# Design review: a four-helix minibinder against cyanate hydratase

The target is cyanate hydratase from a Bacteroidota bacterium, an enzyme that breaks down cyanate with the help of bicarbonate; the sequence used here may be only one domain of it.

Target sequence: MEKKSLIEQIKAGKKAKGVTYTDLAKAIGASEVWTVHALLRQATLSQPDANKIGEMLGLSSEIIEELQTIPTKGHDDSGTPLDPTLYRLQEMMQSFGPAIKLLINEKFGDGAMSGISFHMDVERLESTDGPHVKLTMTGKYLSFNKF

The binder is a 93-residue minibinder built mostly from helices.

Starting binder sequence: GETFEEAMRRFKRGEITSEESFEFVRRQVQRLAEEEGEYSAEEIIDILEKAEQFLLLILYLDKDMSDSLRARIERLIRFGIDYAAEVKRRAAQ

The site on the target has several distinct parts. Near the C-terminus, Leu142 and Ser143 sit on a strand, followed by a loop carrying the aromatic residues Phe144 and Phe147. Beside them lie the loop from Ser114 to Ser117, with Ile116 as its greasy member, and two charged loop residues, Asp110 and Lys140. Further off are Lys73, in a loop, and Trp34 and Asp49, both on helices.

The starting binder meets this surface with three helices. From helix 1, Met8, Arg9 and Lys12 reach Phe147. From helix 3, Glu49 pairs with target Lys140, Glu52 bonds to the Ser114 loop, Gln53 covers Leu142, Leu56 and Leu57 lie against Phe144, and Tyr60 reaches Asp110. From helix 4, Ile81 and Ala84 meet Ile116, Asp82 pairs with Lys73, and Arg89 pairs with Asp49.

Structures and outcomes alike are computed: every effect below is a structure prediction model's judgement of the interface, and no experiment has confirmed any of them. Each round applies its mutations to the baseline, meaning the best design so far.

Round 1. Probably, E49L, Q53E and L56P together leave the binder binding the target less tightly, so the baseline stays as it was. All three sit on helix 3. In the baseline, Glu49 hydrogen-bonds to target Ser117 and forms a salt bridge with Lys140, Gln53 packs against Leu142 and bonds to the backbone of Ser143, and Leu56 rests on Phe144. The variant does not settle into a pose the model trusts, so its new contacts can't be read. One likely contributor is proline, which fits poorly in the middle of a helix, but the round cannot separate the three changes.

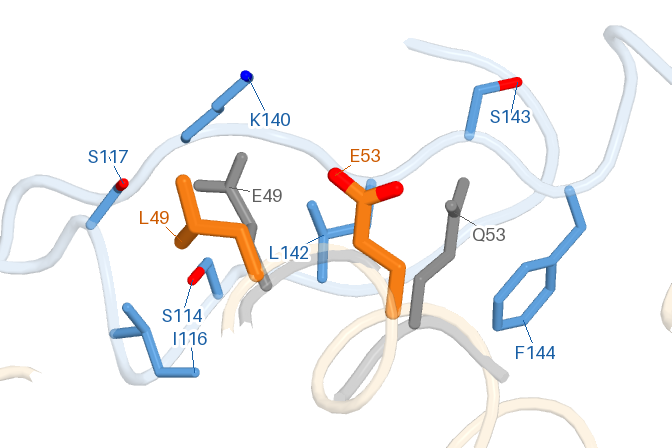
Binder mutations E49L and Q53E, laid onto the earlier design's pose, near target Ser114, Ile116, Ser117, Lys140, Leu142, Ser143 and Phe144, with the old side chains gray, the new ones orange and the target's residues blue. These views use one predicted model apiece and draw its polar contacts as dashes; the discussion ignores those that don't recur across predictions.

Round 2. With Q53H and Y60K, the binder is expected to bind more tightly, and this pair becomes the baseline. Both positions are on helix 3. Gln53 touched only Leu142 and the backbone of Ser143; His53 keeps both contacts and also packs against Phe144 and Phe147. Tyr60 held Asp110 through a hydrogen bond and packing, while Lys60 forms a salt bridge with it and still lies against Phe144. The likely gain is an aromatic ring among aromatic residues, a positive charge facing a negative one, or both; the round doesn't say which matters more.

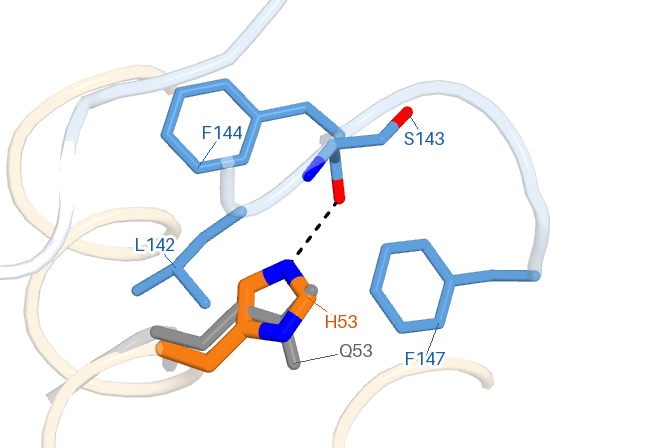
Binder mutation Q53H beside target Leu142, Ser143, Phe144 and Phe147.

Round 3. Quick pass on R78L, I81Q and Q93N: as modelled, the trio seems to hurt binding, and the baseline is kept. Arg78 and Ile81 are on helix 4, and Gln93 is the binder's last residue. Arg78 makes only marginal contact with target His37, Ile81 packs on Gly115 and Ile116, and Gln93 hydrogen-bonds to Asp49. No trustworthy pose comes back for the variant. The plainest suspect is I81Q, which puts a polar side chain where a greasy one met Ile116, though the other two changes may share the blame.

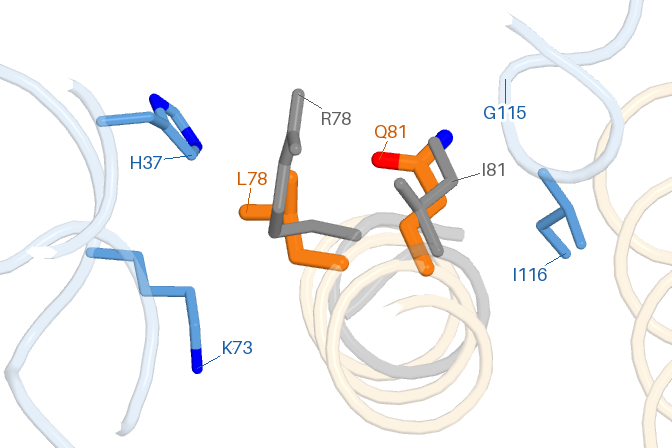
Binder mutations I81Q and R78L near target His37, Lys73, Gly115 and Ile116.

Round 4. In terms of binding the target, R9E, L48V and K60I presumably make the binder far inferior to the baseline, which stands. Arg9, on helix 1, packs on Phe147. Leu48, on helix 3, only grazes Ile116. Lys60 forms the salt bridge with Asp110 and covers part of Phe144. The model finds no reliable pose for the variant. Isoleucine has no charge to offer Asp110, which probably contributes, but R9E also reverses a charge at the interface, and the two effects are not separated.

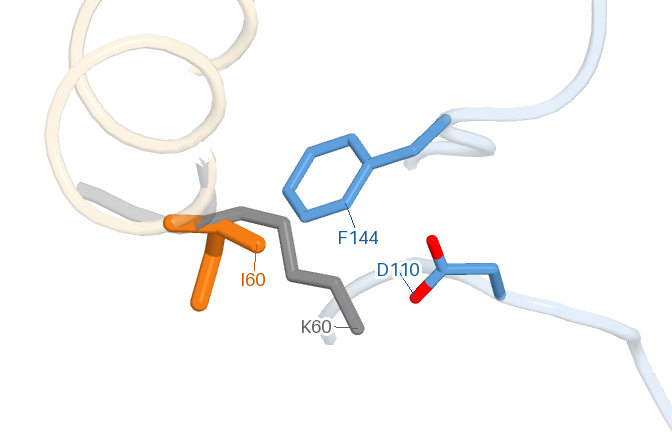
Binder mutation K60I near target Asp110 and Phe144.

Round 5. Carrying A33Q, L57Y and R78W, the complex with the target appears more stable than the baseline in the prediction, and the three mutations are carried forward. Position 33, on helix 2, has no steady contact with the target before or after. On helix 3, Leu57 touched Phe144 alone, while Tyr57 packs on both Phe144 and Phe147. On helix 4, Arg78 did little, and Trp78 now lies against Lys73. Contacts shift elsewhere too: Arg9 bonds to the backbone of Lys146, Lys12 moves its bond from the backbone of Phe144 to that of Phe147, and Asp82 packs on Ala43. Larger aromatic side chains covering more of the target are a reasonable explanation, with the credit unassigned among the three.

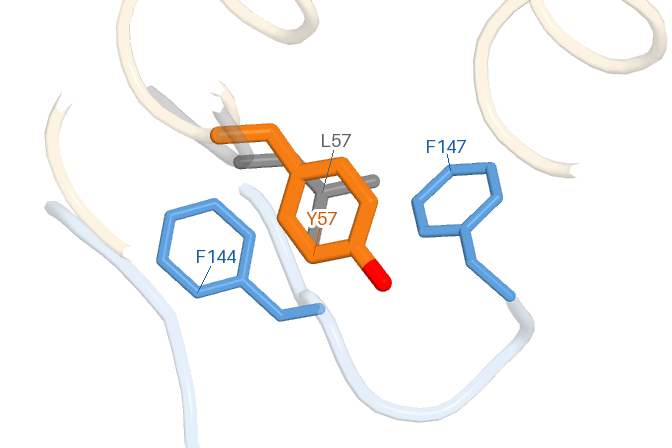
Binder mutation L57Y beside target Phe144 and Phe147.

Round 6. Modeling suggests that, upon H53Y, Y57N and F79W, the binder loses affinity for the target; the baseline does not change. Tyr53 still packs on Leu142 and Phe144 and bonds to the backbone of Ser143, but it no longer reaches Phe147. Asn57 keeps Phe144 and also gives up Phe147. Phe79, on helix 4, had no steady contact, and Trp79 only brushes Lys73. On helix 1, Glu5 stops packing on Phe147, and Arg9 and Lys12 lose their bonds to the backbone of Lys146 and Phe147. The common thread is a weaker hold on the target's C-terminal end, perhaps in part because asparagine is smaller than tyrosine and not aromatic.

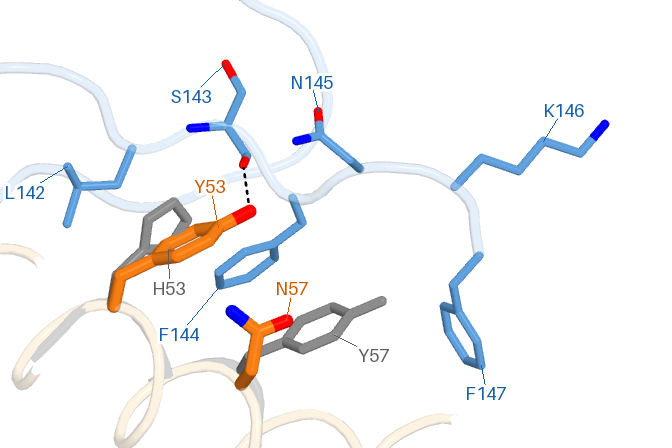
Binder mutations H53Y and Y57N near target Leu142, Ser143, Phe144, Asn145, Lys146 and Phe147.

Round 7. Probably, L48M, K60V and Q93E leave the binder binding the target much less tightly, and the baseline remains. Leu48 again has only a marginal contact with Ile116, Lys60 holds Asp110 by a salt bridge, and Gln93 lies at the edge of Asp49. The variant yields no dependable pose. Valine removes the charge that answered Asp110, and Q93E sets a negative charge near the same sign on Asp49; either could plausibly cost binding, and the round does not choose between them.

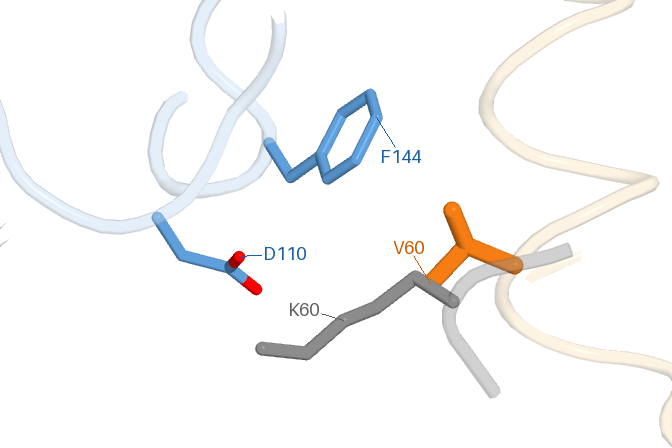
Binder mutation K60V near target Asp110 and Phe144.

Round 8. With E49Y, the binder is expected to bind less tightly, so the baseline holds. This is a single mutation, and the effect belongs to it. Glu49 bonds to Ser117, forms a salt bridge with Lys140 and packs on Lys140 and Leu142. Tyr49 keeps the packing and loses both polar contacts. Some contacts with the C-terminal end go as well: Glu5 and His53 no longer pack on Phe147, and Arg9 loses its bond to the backbone of Lys146. The inference is that bulk does not replace a negative charge beside Lys140.

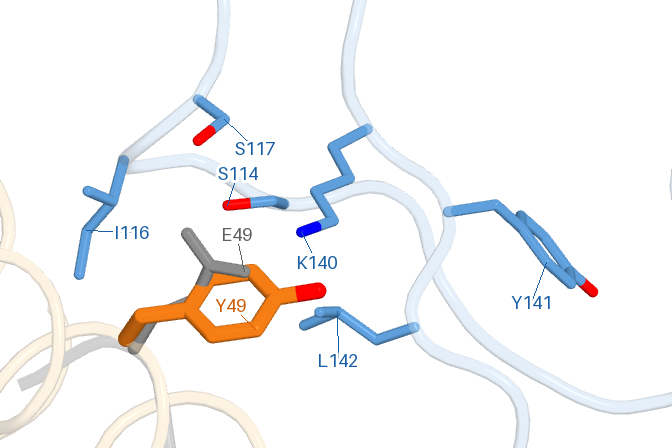
Binder mutation E49Y near target Ser114, Ile116, Ser117, Lys140, Tyr141 and Leu142.

Round 9. Quick pass on Y57W and K60I: the pair seems to hurt binding badly in the model, and the baseline stays. Tyr57 packs on Phe144 and Phe147, and Lys60 pairs with Asp110 while covering Phe144. No confident placement emerges for the variant, so what Trp57 would touch is unknown. Losing the charge opposite Asp110 is again a likely part of the damage, but the share owed to tryptophan can't be told from this pair.

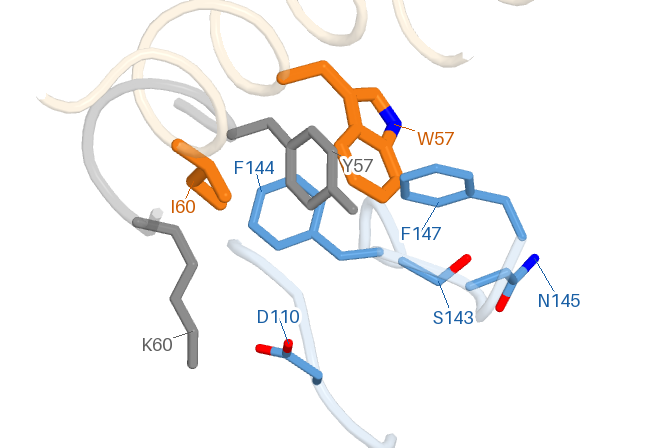
Binder mutations Y57W and K60I near target Asp110, Ser143, Phe144, Asn145 and Phe147.

Round 10. In terms of binding the target, E86A presumably makes the binder superior to the baseline, and it is adopted. Residue 86 is on helix 4 and touches nothing on the target steadily, as glutamate or as alanine. The differences appear nearby: Arg89 now bonds to the backbone of Gly29 and packs on Ala30, and Gln93 hydrogen-bonds to Asp49. Removing a negative charge close to Arg89 in the sequence may free that arginine for the target, though the contacts don't prove it.

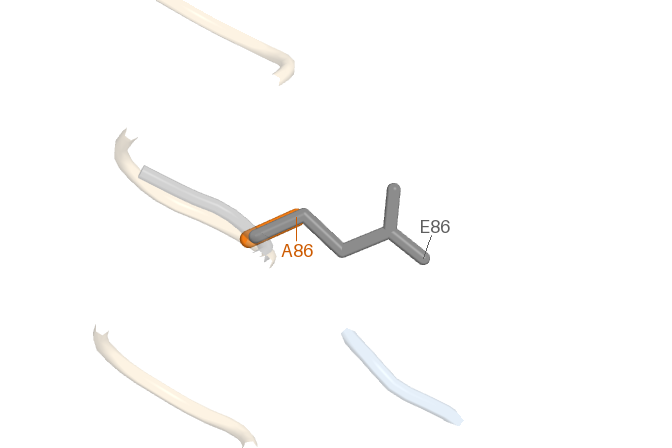
Binder mutation E86A on helix 4, with no target residue close enough to be drawn.

Round 11. Carrying E49R, the complex with the target appears far less stable than the baseline by prediction, and the mutation is dropped. Glu49 is the residue that bonds to Ser117 and pairs with Lys140. With arginine there, the model offers no trustworthy pose. The probable reason is simple: a positive side chain now faces the positive charge of Lys140, so an attraction becomes a repulsion.

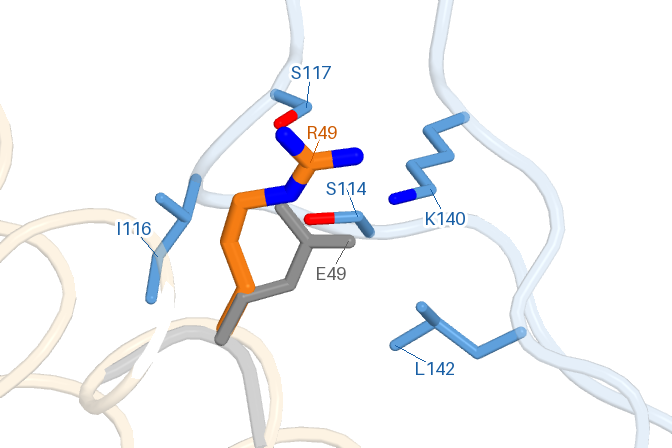
Binder mutation E49R, laid onto the earlier design's pose, near target Ser114, Ile116, Ser117, Lys140 and Leu142.

Round 12. Modeling suggests that, upon E34A and D64G, the binder gains affinity for the target, and both mutations enter the baseline. Glu34 is on helix 2 and Asp64 is in a loop. Neither position has a steady contact with the target before or after, and no other contact is seen to change. Both mutations remove a negative charge, but the contacts leave the improvement unexplained.

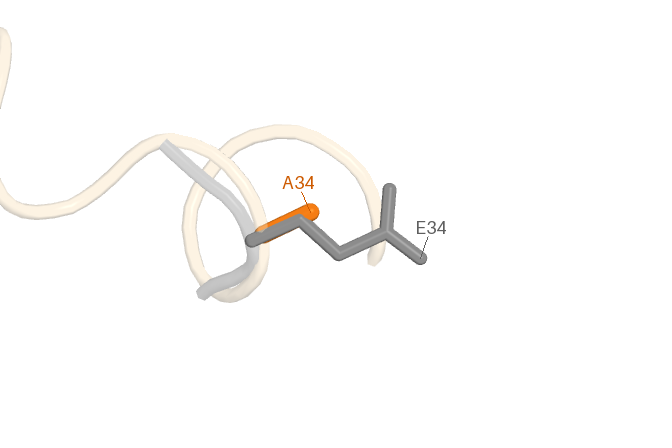
Binder mutation E34A on helix 2, with no target residue close enough to be drawn.

Round 13. Probably, E74L leaves the binder binding the target less tightly, and the baseline is unchanged. Residue 74, on helix 4, makes no steady contact with the target in either form. The losses are on helix 1, where Arg9 gives up its bond to the backbone of Lys146, and Lys12 loses both its bond to the backbone of Phe147 and its packing on that residue. How a change at position 74 leads to this is not visible in the contacts.

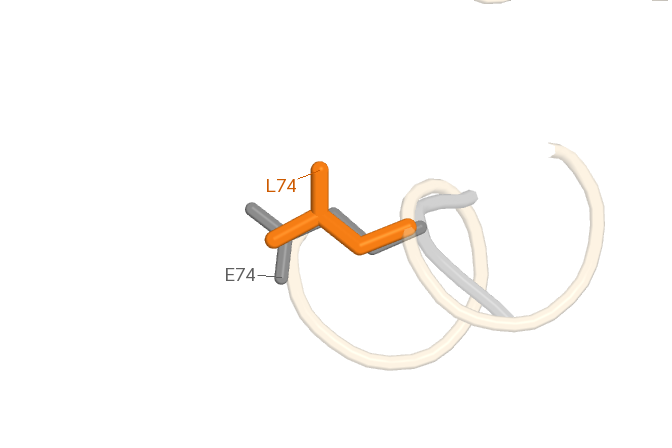
Binder mutation E74L on helix 4, with no target residue close enough to be drawn.

Round 14. With W78P, the binder is expected to bind less tightly, and the baseline is retained. Trp78, on helix 4, packs on Gln42 and Lys73. Pro78 leaves only a faint contact with Lys73, and Asp82, further along the same helix, loses its hydrogen bond to Thr44. A small side chain covers less than a tryptophan, which probably accounts for some of the loss.

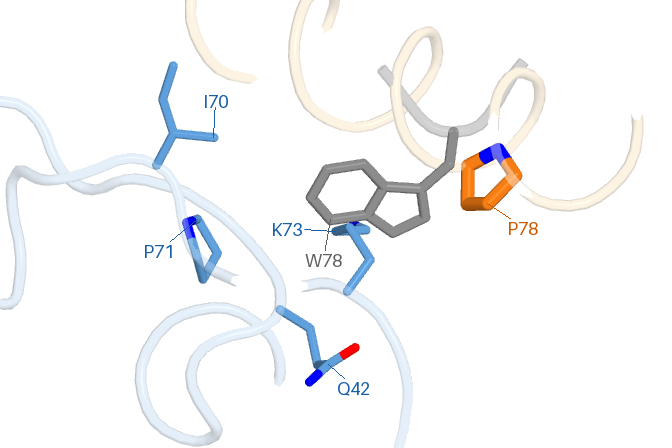
Binder mutation W78P near target Gln42, Ile70, Pro71 and Lys73.

Round 15. Quick pass on K60Y and W78Q: together they seem to hurt binding in the model, so neither is kept. Tyr60 still bonds to Asp110 and packs on it and on Phe144, but the salt bridge is gone. Gln78 barely meets Lys73 and no longer covers Gln42. Asp82 gains a salt bridge with Lys73 while losing its bonds to Thr44, both side chain and backbone. The lost charge pairing and the lost aromatic cover are both plausible causes.

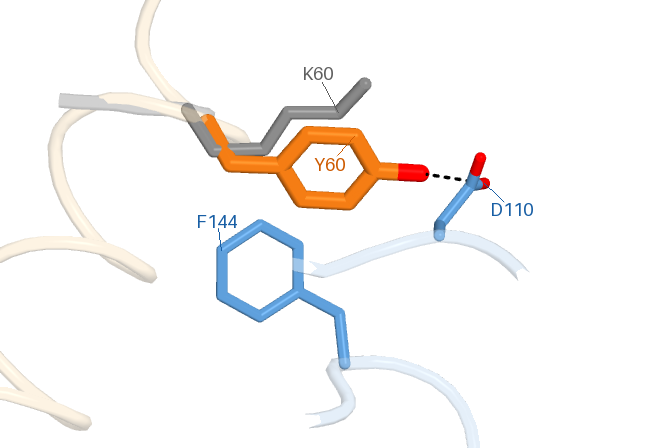
Binder mutation K60Y near target Asp110 and Phe144.

Round 16. In terms of binding the target, E38N, I45V and A85S presumably make the binder superior to the baseline, and all three are taken up. Position 38, on helix 2, has no steady contact in either form. On helix 3, Val45 grazes Ile116 just as Ile45 did. On helix 4, Ala85 packed on Trp34, whereas Ser85 hydrogen-bonds to it. Arg89 stops packing on Ala30. The new polar contact with Trp34 is the one visible gain and may explain part of the result, but the other two mutations are not ruled out.

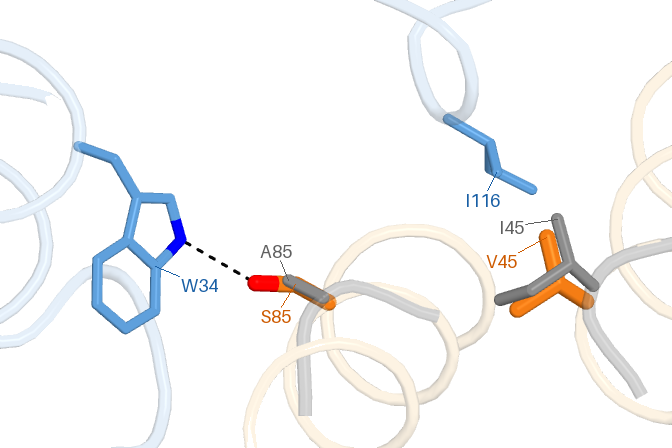
Binder mutations A85S and I45V near target Trp34 and Ile116.

Round 17. Carrying G80L, the complex with the target appears less stable than the baseline in the prediction, and the baseline stays. Residue 80, on helix 4, sits at the margin of Ile116 both as glycine and as leucine. The extra bulk wins no firm contact of its own, while neighboring Ile81 loses its packing on Ile116. Leucine probably crowds a place where only a very small side chain fits.

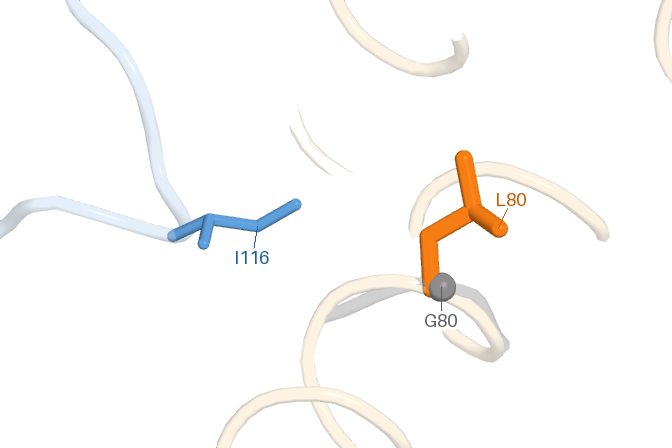
Binder mutation G80L near target Ile116.

The best design overall is the one from round 16, and its predicted binding is far better than the starting binder's.

Final binder sequence: GETFEEAMRRFKRGEITSEESFEFVRRQVQRLQAEEGNYSAEEIVDILEKAEHFLLYILKLDKGMSDSLRARIERLIWFGIDYASAVKRRAAQ

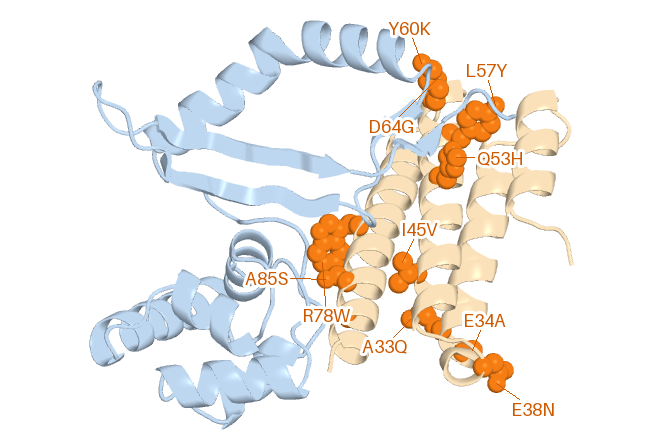
The whole final complex, with the target pale blue, the binder pale orange and the side chains that differ from the start shown as orange spheres.

What this target wants, as far as the predictions go, is a binder that matches its charges and covers its exposed aromatic end. Position 49 gives the clearest lesson. It favors glutamate, facing Lys140 and Ser117: tyrosine and arginine each do worse alone, arginine by far, and leucine fails in company. Position 60 favors lysine opposite Asp110. Isoleucine and valine appear only in rounds that lose heavily, and tyrosine in one that loses plainly, though always beside other mutations.

Around Phe144 and Phe147, the predictions favor histidine at 53 and tyrosine at 57, supported by Met8, Arg9 and Lys12 from helix 1. The alternatives tried at 53 and 57 fared worse, but never alone, so those preferences are less certain. On helix 4, position 78 wants a broad aromatic side chain over Gln42, Pro71, Thr72 and Lys73; proline there is worse by itself. Position 80 should stay glycine, and 81 probably greasy, against Ile116. Serine at 85 looks useful beside Trp34, and Arg89 is worth keeping for its salt bridge with Asp49, although it was never varied.

The things to avoid are a positive charge facing Lys140, an uncharged side chain opposite Asp110, and added bulk at 80. Positions away from the target deserve attention too: alanine at 86 helps on its own and leucine at 74 hurts on its own, though neither touches the target steadily.